# Designing a minibinder for a bacterial copper binding protein

The target is a bacterial copper binding protein of the plastocyanin/azurin family.

Target sequence: MRTVRHTLALLPVLLLAAACDSTTGATGVIQLRDDCDPATFNAGIGAGTCQHSSGSTGVTLSAFTAELTANHTVAAWQIVPSELSLQEGARLAVVNTGGETHTYTEVEEFGGGVVPMLNQLSGNTTVAPECANAAKFDSSTVRSGETVQHDFDERGTEKYQCCIHPWMRQTVFVR

Starting minibinder: QLEEKVKKLIELYRKKYYDKFSPKQQEKFDKGRDRIMATFEEYAKKGINFTEQEMRKIIFFEFFLIINQ

Computed backbone of the complex, before any changes:
């Protein structure tokens, strides 16, 4: 029924997700998202930590810390979509739309990253070996506003996470 | 060389924030310093090579989280 997706009845169903996300397979984007508040993140951690546009506001560093402590995640820090199905050979853009640096690191098993307290507060106390591998960490880094192309060349289930914020996770089903 | 860089970054954090901390927060900083040194020593053994900017962000984020727990 791929020719029937143009009905007006489908628009309300897609309001919670971008209308293009479910249709894109080979041409979609993967977003590394955060909503860091520049003023508080940069004052509390250091200049350049949060590179969101001038004049923006977001989740303050205190609110980030409180949410992580209470929930073991911070909802605005996420990989979108969290699950993705695509064909072998697909090439997608990975876009960091957040203000912080992230990684898009393929791991065998989800685990902790390189910031011990973020691991502890998120319940990810076993560091993923790929996050502790300098070459893999460096090659999977996506800076704020950066776009990188990623090829999905092997059939199977692939797991991706941020090596800084380890609750930011994605499962990719490559068919 | 890594130990000296980490100590310099810890001192940079201390100069910026320590005098603004409560006595309890100062105690947490003093304890957190040893934890951060041990963390970066372990990373060096695993062959992880952060840039100075990356080390600064990790250290400053770690201190913020330690102090506000």
């Amino acid at each position: 029924m791929r020719t029937v997706r143009h009905t007006l009845a489908l628009l309300p169903v897609l309001l919670l997700a971008a209308a293009c996300d479910s249709t894109t397979g080979a041409t979609g984007v993967i977003q590394l998202r955060d909503d860091c508040d520049p003023a508080t993140f940069n004052a509390g951690i250091g200049a350049g930590t949060c590179q969101h546009s001038s004049g923006s506001t977001g989740v303050t560093l205190s609110a980030f810390t409180a949410e992580l402590t209470a929930n073991h995640t911070v909802a605005a820090w996420q990989i979108v979509p969290s699950e993705l199905s695509l064909q072998e050979g697909a090439r997608l853009a990975v876009v960091n739309t957040g203000g912080e640096t992230h990684t898009y690191t393929e791991v065998e098993e989800f685990g902790g990253g390189v910031v011990p307290m973020l691991n502890q507060l998120s319940g990810n106390t076993t560091v993923a070996p790929e996050c502790a591998n300098a070459a893999k960490f460096d090659s999977s880094t996506v800076r704020s506003g950066e776009t990188v192309q990623h090829d999905f060349d092997e059939r199977g289930t692939e797991k991706y996470q941020c090596c800084i914020h380890p609750w930011m996770r994605q499962t990719v089903f490559v068919r | 060389q890594l130990e000296e860089k980490v100590k310099k970054l810890i001192e940079l954090y201390r100069k910026k924030y320590y005098d603004k901390f409560s006595p309890k927060q100062q105690e947490k900083f003093d304890k957190g310093r040893d934890r951060i040194m041990a963390t970066f020593e372990e990373y060096a053994k695993k062959g992880i090579n952060f840039t100075e900017q990356e080390m600064r962000k990790i250290i400053f984020f770690e201190f913020f989280l330690i102090i506000n727990q």

All structures and binding effects here are computed, and however believable they look, none has been measured.

## Binder helices 2 and 3

Q: What does Lys46→Tyr, in binder helix 2, do to the starting design?

A: It makes a poorer predicted binder. Lys46 only grazes target Ala132, and the mutant cannot be placed reliably on the target, so contacts offer no explanation. The starting design remains the running best.

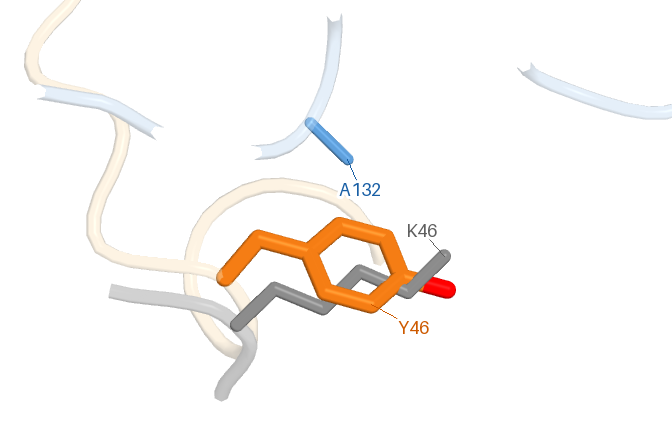
Binder Lys46→Tyr near target Ala132, with the old side chain gray, the new one orange and target residues blue. Only one of the repeated predictions is pictured each time, with dashes for its possible hydrogen bonds; only those that persist from model to model count as bonds in the text.

Q: How do Phe61→Asn and Leu65→Met fare together in helix 3?

A: The pair is predicted to be very harmful and is dropped. Binder Phe61 rests on target Ile45, Leu61, Phe64 and Leu118, and binder Leu65 on target Thr65, Met117 and Leu118. The mutant's placement is uncertain. Small, polar asparagine probably suits this greasy patch badly, though methionine may share the blame.

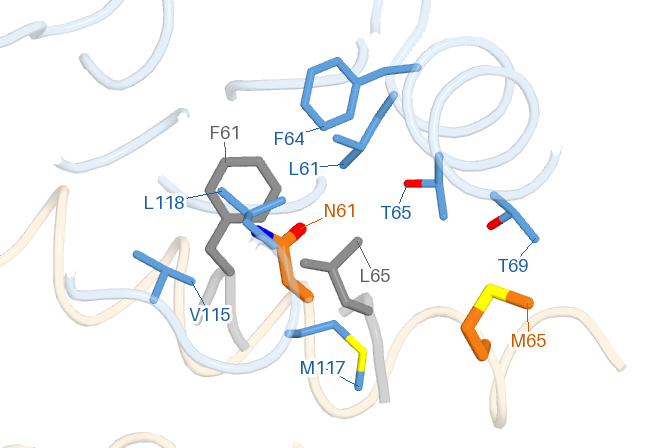
Binder Phe61→Asn and Leu65→Met, with target residues including Leu61, Phe64, Met117 and Leu118.

Q: What about Tyr43→Ile in helix 2 with Leu65→Ile?

A: This is computed to be unfavorable and is not kept. Binder Tyr43 lies against target Val114 and hydrogen-bonds to its backbone, which isoleucine's side chain cannot do. That loss may matter, but no dependable binding arrangement emerges, and the swaps cannot be separated.

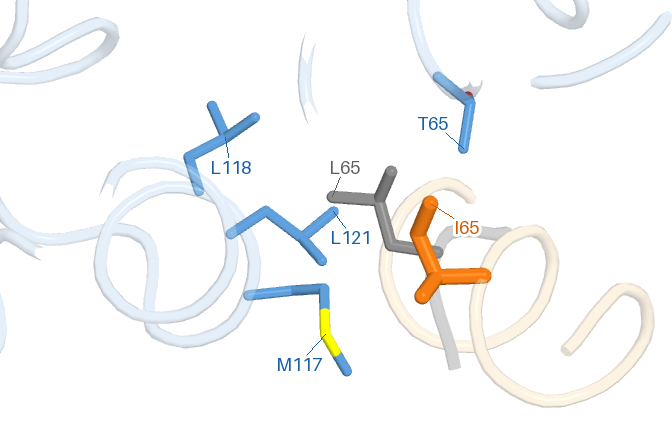
Binder Leu65→Ile beside target Thr65, Met117, Leu118 and Leu121.

Q: What happens when Phe63→Leu accompanies Leu65→Val?

A: The mutant is a much better predicted binder and becomes the running best, carrying both swaps forward. Binder position 63 makes no lasting contact either way, while the shorter Val65 retains only target Met117.

Elsewhere, binder Tyr13 gains a hydrogen bond to the backbone of target Ile45, binder Arg56 settles against that residue, and binder Glu54 reaches target Phe137. Binder Glu62 loses target Pro116 and its bond to the Met117 backbone. Smaller side chains may let the helix seat differently, but neither swap can take the credit alone.

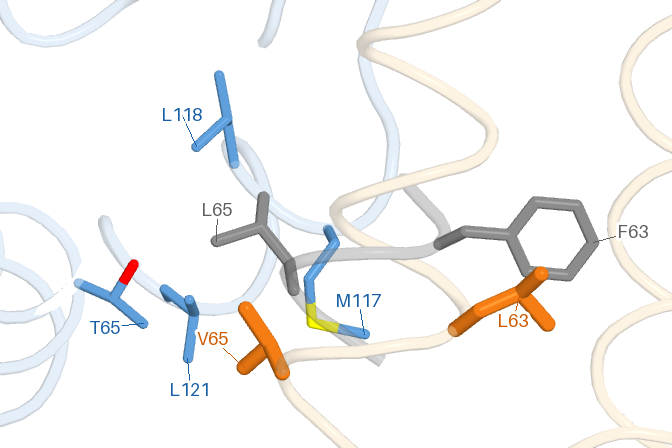
Binder Leu65→Val and Phe63→Leu, with target Thr65, Met117, Leu118 and Leu121.

## Around target Ile45 and Met117

Q: Arg56→Lys keeps a positive charge in helix 3, so what does it change?

A: It is computed to be strongly unfavorable and is discarded. Arginine lies against target Ile45, which lysine hardly reaches. Binder Tyr13 loses its hydrogen bond, and binder Ile48 and Glu54 leave target Ala134 and Phe137, despite new contacts elsewhere. In this design, arginine may help steady the wider arrangement.

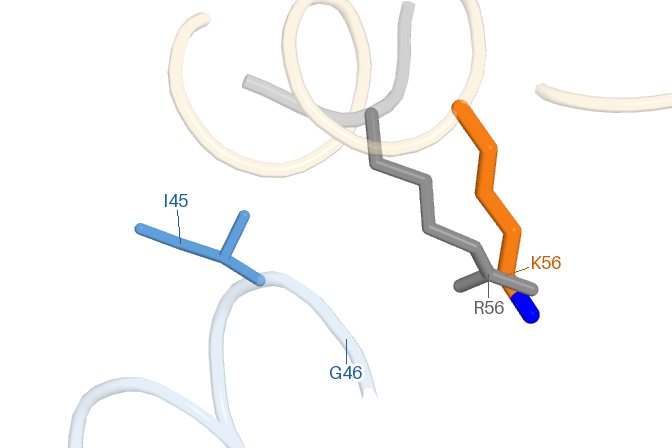
Binder Arg56→Lys next to target Ile45 and Gly46.

Q: How does the running best respond to Lys46→Leu plus Phe60→Tyr?

A: The result is a far poorer predicted binder, and neither swap stays. Binder Leu46 makes firmer contact with target Ala132 than lysine does. However, binder Phe60 covers target Gly44, Ile45 and Leu61, whereas tyrosine keeps only Ile45. Its hydroxyl may fit this nonpolar spot poorly, although the swap at 46 could also contribute.

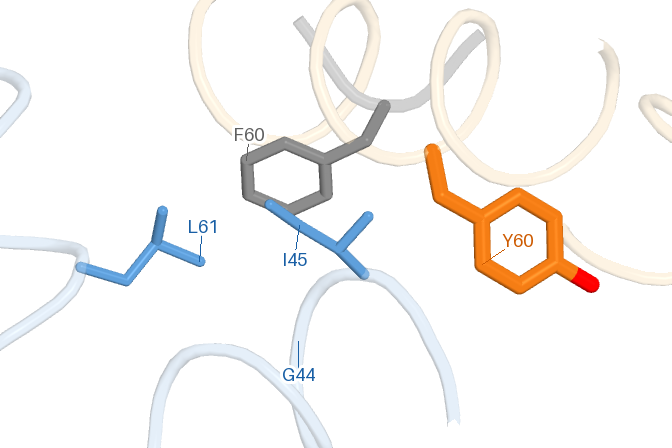
Binder Phe60→Tyr with target Gly44, Ile45 and Leu61.

Q: And Phe61→Leu with Glu62→Trp, neighbors in helix 3?

A: Together they are predicted to be very harmful, so the running best stands. Binder Phe61 spans target Ile45, Leu61, Phe64, Met117 and Leu118, but leucine holds only Leu118. Binder Trp62 covers target Pro116 and Met117, where glutamate merely skims Met117. Extra surface there seemingly cannot replace the lost reach, or tryptophan's bulk is itself a problem.

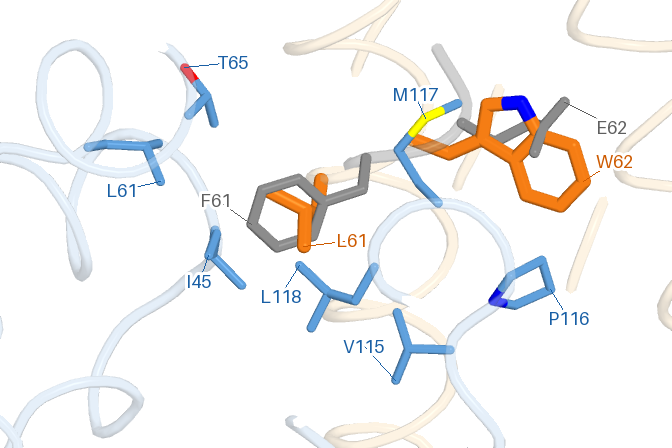
Binder Phe61→Leu and Glu62→Trp, with target residues including Ile45, Leu61, Pro116, Met117 and Leu118.

Q: What is the effect of Ile66→Leu, near the end of helix 3?

A: The swap is predicted to be harmless but brings no gain, and isoleucine stays. Binder Ile66 touches target Met117, while leucine has no consistent partner, suggesting that this contact contributes little.

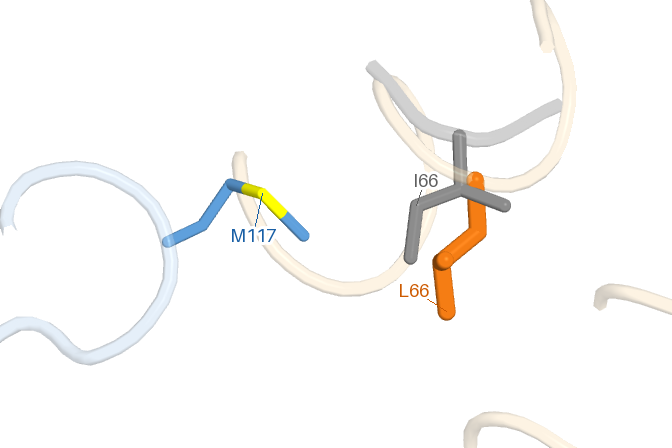
Binder Ile66→Leu beside target Met117.

Q: What follows from Lys16→Tyr in helix 1 together with Glu62→Tyr?

A: The combination is computed to be unfavorable and is set aside. Binder Lys16 brushes target Ala43, and its replacement finds no stable contact. Binder Tyr62 leans on target Met117, while binder Phe61 trades target Leu61 for Thr65. A ring at 62 may nudge its neighbor, but the cause is not isolated.

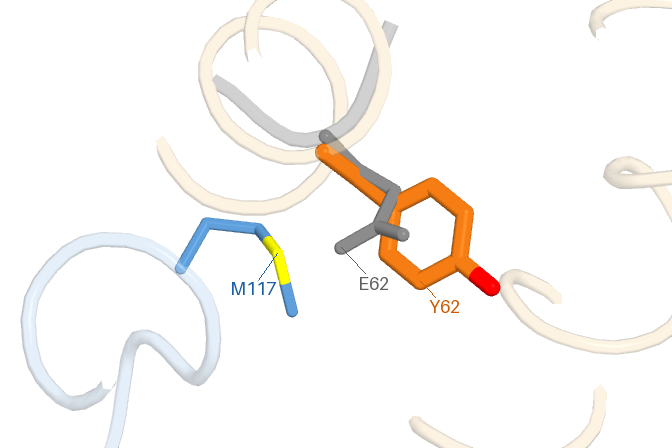
Binder Glu62→Tyr beside target Met117.

## Binder helix 1 and the loop after helix 2

Q: What does Tyr17→Arg do in helix 1?

A: It is predicted to be helpful, and this mutant becomes the running best. Neither side chain keeps a contact with the target here, so the benefit has no direct explanation. The binder shifts: its Tyr43 gives up the bond to target Val114, bonds to Asn119 instead, and meets Pro116 and Val127. Binder Tyr13's hydrogen bond also disappears, so it is apparently dispensable.

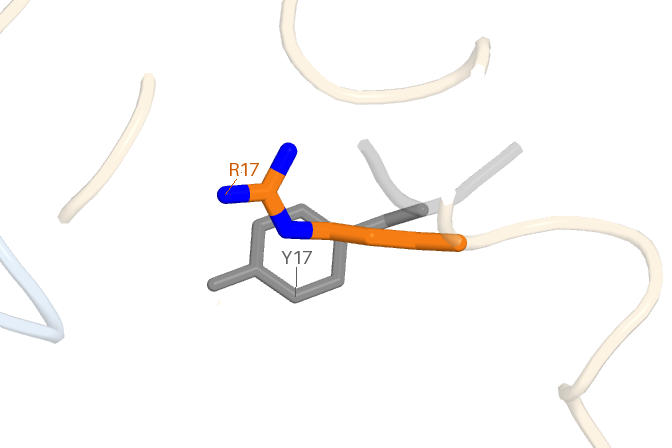
Binder Tyr17→Arg, with no target residue near enough to be drawn.

Q: How does Ile48→Phe, in the loop, turn out?

A: It gives a better predicted binder and is carried forward as the running best. Binder Ile48 touches target Val114, Val127 and Ala132. Phenylalanine leaves Val127, keeps the others, and extends across Asn133, Ala134 and Phe137. A broad ring probably covers this largely nonpolar surface more fully.

The binder shifts again. Its Tyr43 drops the recently gained partners and returns to the backbone of target Val114, while its Phe50 and Glu54 meet target Phe137.

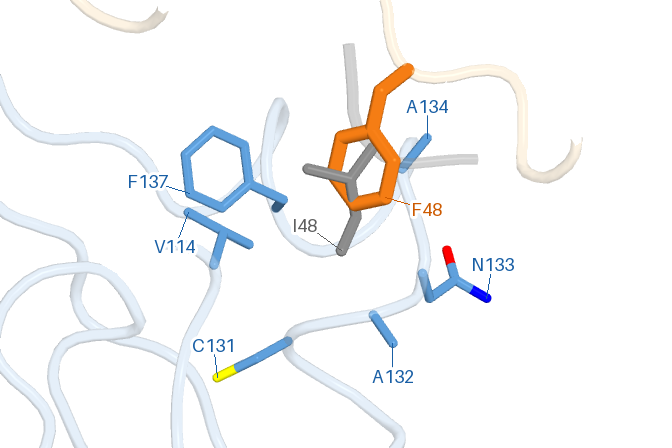
Binder Ile48→Phe, with the old binder laid onto the new pose, beside target Val114, Ala132, Asn133, Ala134 and Phe137.

## Binder helix 3 and the N-terminus

Q: What does Arg56→Lys do in this running best?

A: This time it is computed to be neutral, and arginine is retained. Lysine again only grazes target Ile45, along with Gly46, while binder Phe61 picks up Ile45. The same swap was very costly earlier, so arginine's value seems to depend on the surrounding interface.

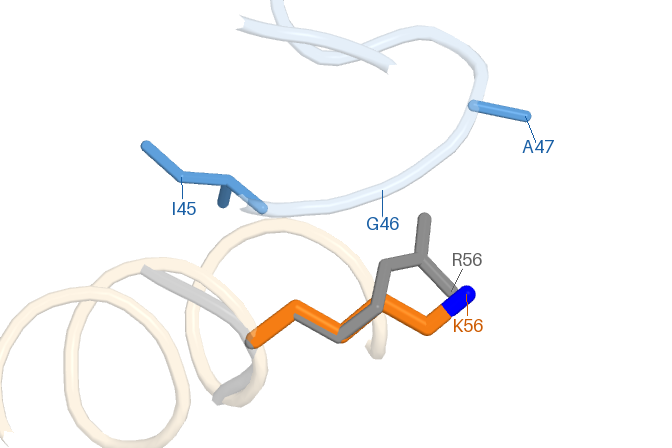
Binder Arg56→Lys with target Ile45, Gly46 and Ala47.

Q: What about Leu2→Met, at the start of helix 1?

A: The mutant is neither a better nor a poorer predicted binder and is not adopted. Neither residue engages the target, which fits the lack of effect.

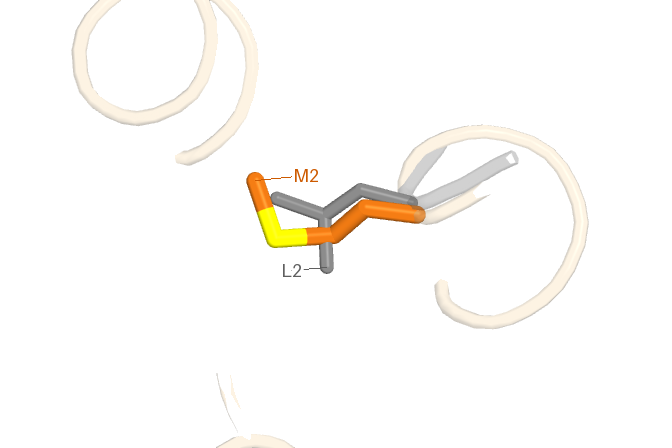
Binder Leu2→Met, with no target residue within drawing range.

Q: What happens if Arg56→Lys is paired with Phe64→Leu?

A: The pair is predicted to be harmless, leaving the running best unchanged. Binder Lys56 skims target Ile45 and Gly46. Binder Phe64 lies across target Leu61, Ser62 and Thr65, whereas leucine moves over to Gly44.

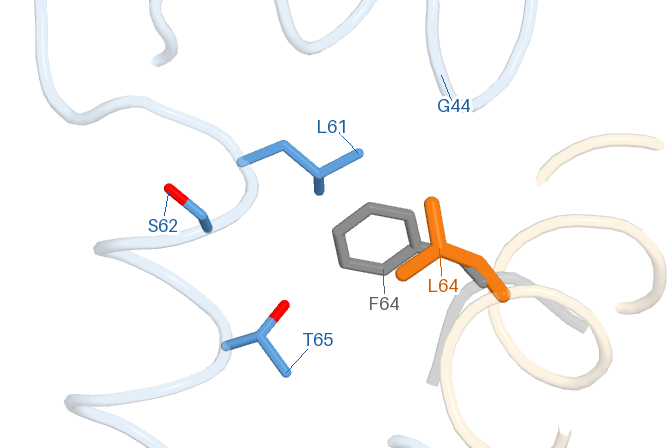
Binder Phe64→Leu with target Gly44, Leu61, Ser62 and Thr65.

Q: And Phe64→Leu by itself?

A: Alone it is computed to be unfavorable, so phenylalanine stays. Leucine now keeps only target Thr65. Binder Lys57, Phe61 and Glu62 lose target Ile164, Leu121 and Met117, respectively, though binder Phe60 gains Gly44 and Leu61. The ring seems preferable while Arg56 is present. Why Lys56 removes the penalty is unclear, although leucine sits differently in that mutant.

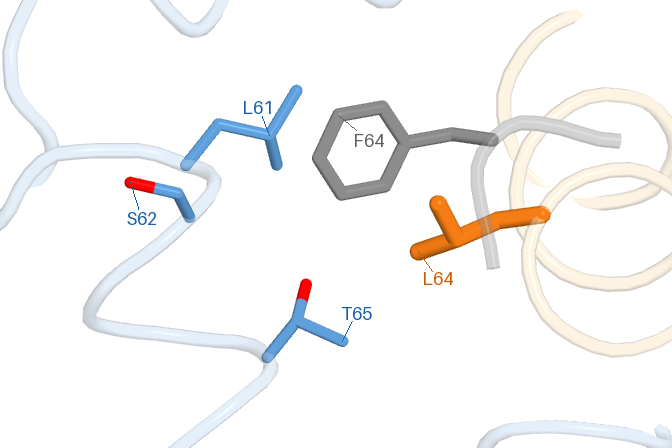
Binder Phe64→Leu with target Leu61, Ser62 and Thr65.

Q: How does Phe61→Met compare with the running best?

A: It is computed to be about equally favorable and is not taken up. Methionine keeps target Phe64, Met117 and Leu118, loses Leu61 and Leu121, and adds Val115. Its long, flexible, nonpolar chain may fill this site in a way that asparagine and leucine cannot, though those were tested only alongside other swaps in earlier designs.

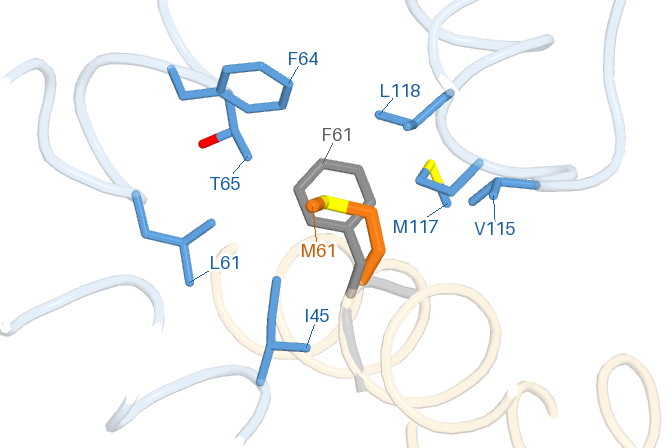
Binder Phe61→Met, with target residues including Leu61, Phe64, Val115, Met117 and Leu118.

## What this target wants

The best design overall carries Tyr17→Arg, Ile48→Phe, Phe63→Leu and Leu65→Val. It is a much better predicted binder than the starting design, with a confidently modelled interface.

Final sequence: QLEEKVKKLIELYRKKRYDKFSPKQQEKFDKGRDRIMATFEEYAKKGFNFTEQEMRKIIFFELFVIINQ

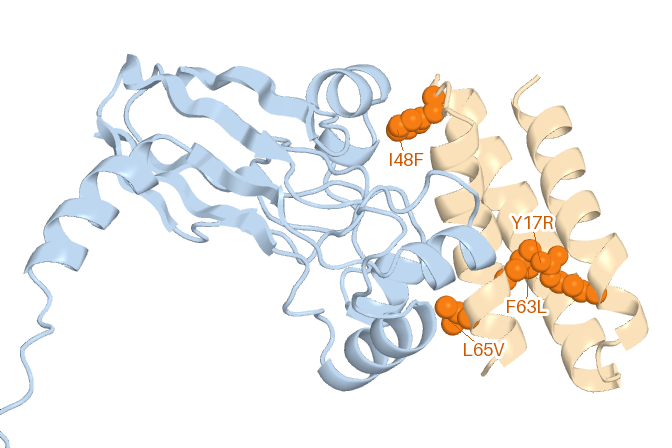
The whole final complex, with the target pale blue, the binder pale orange and side chains that differ from the start as orange spheres.

The predictions favor broad hydrophobic coverage from helix 3. Binder position 61 suits phenylalanine or methionine against target Phe64, Met117 and Leu118. It is flanked by phenylalanines at 60, on target Ile45, and at 64, on target Leu61, Ser62 and Thr65. Compact valine at 65, introduced together with Leu63, meets target Met117 and Leu121.

In the loop, the predictions favor phenylalanine at 48, which joins binder Phe50 over target Val114 and Phe137. Polar contacts complete the model: binder Tyr43 bonds to the backbone of target Val114, and binder Lys57, never varied, forms a salt bridge with target Glu100 and a hydrogen bond with His165. Arginine is favored over tyrosine at 17, apparently indirectly, and is the safer choice at 56.

The predictions discourage tyrosine at 46 and leucine at 64 while Arg56 is present. On the weaker evidence of paired swaps, they also argue against isoleucine at 43, tyrosine at 60, asparagine or leucine at 61, and large rings at 62.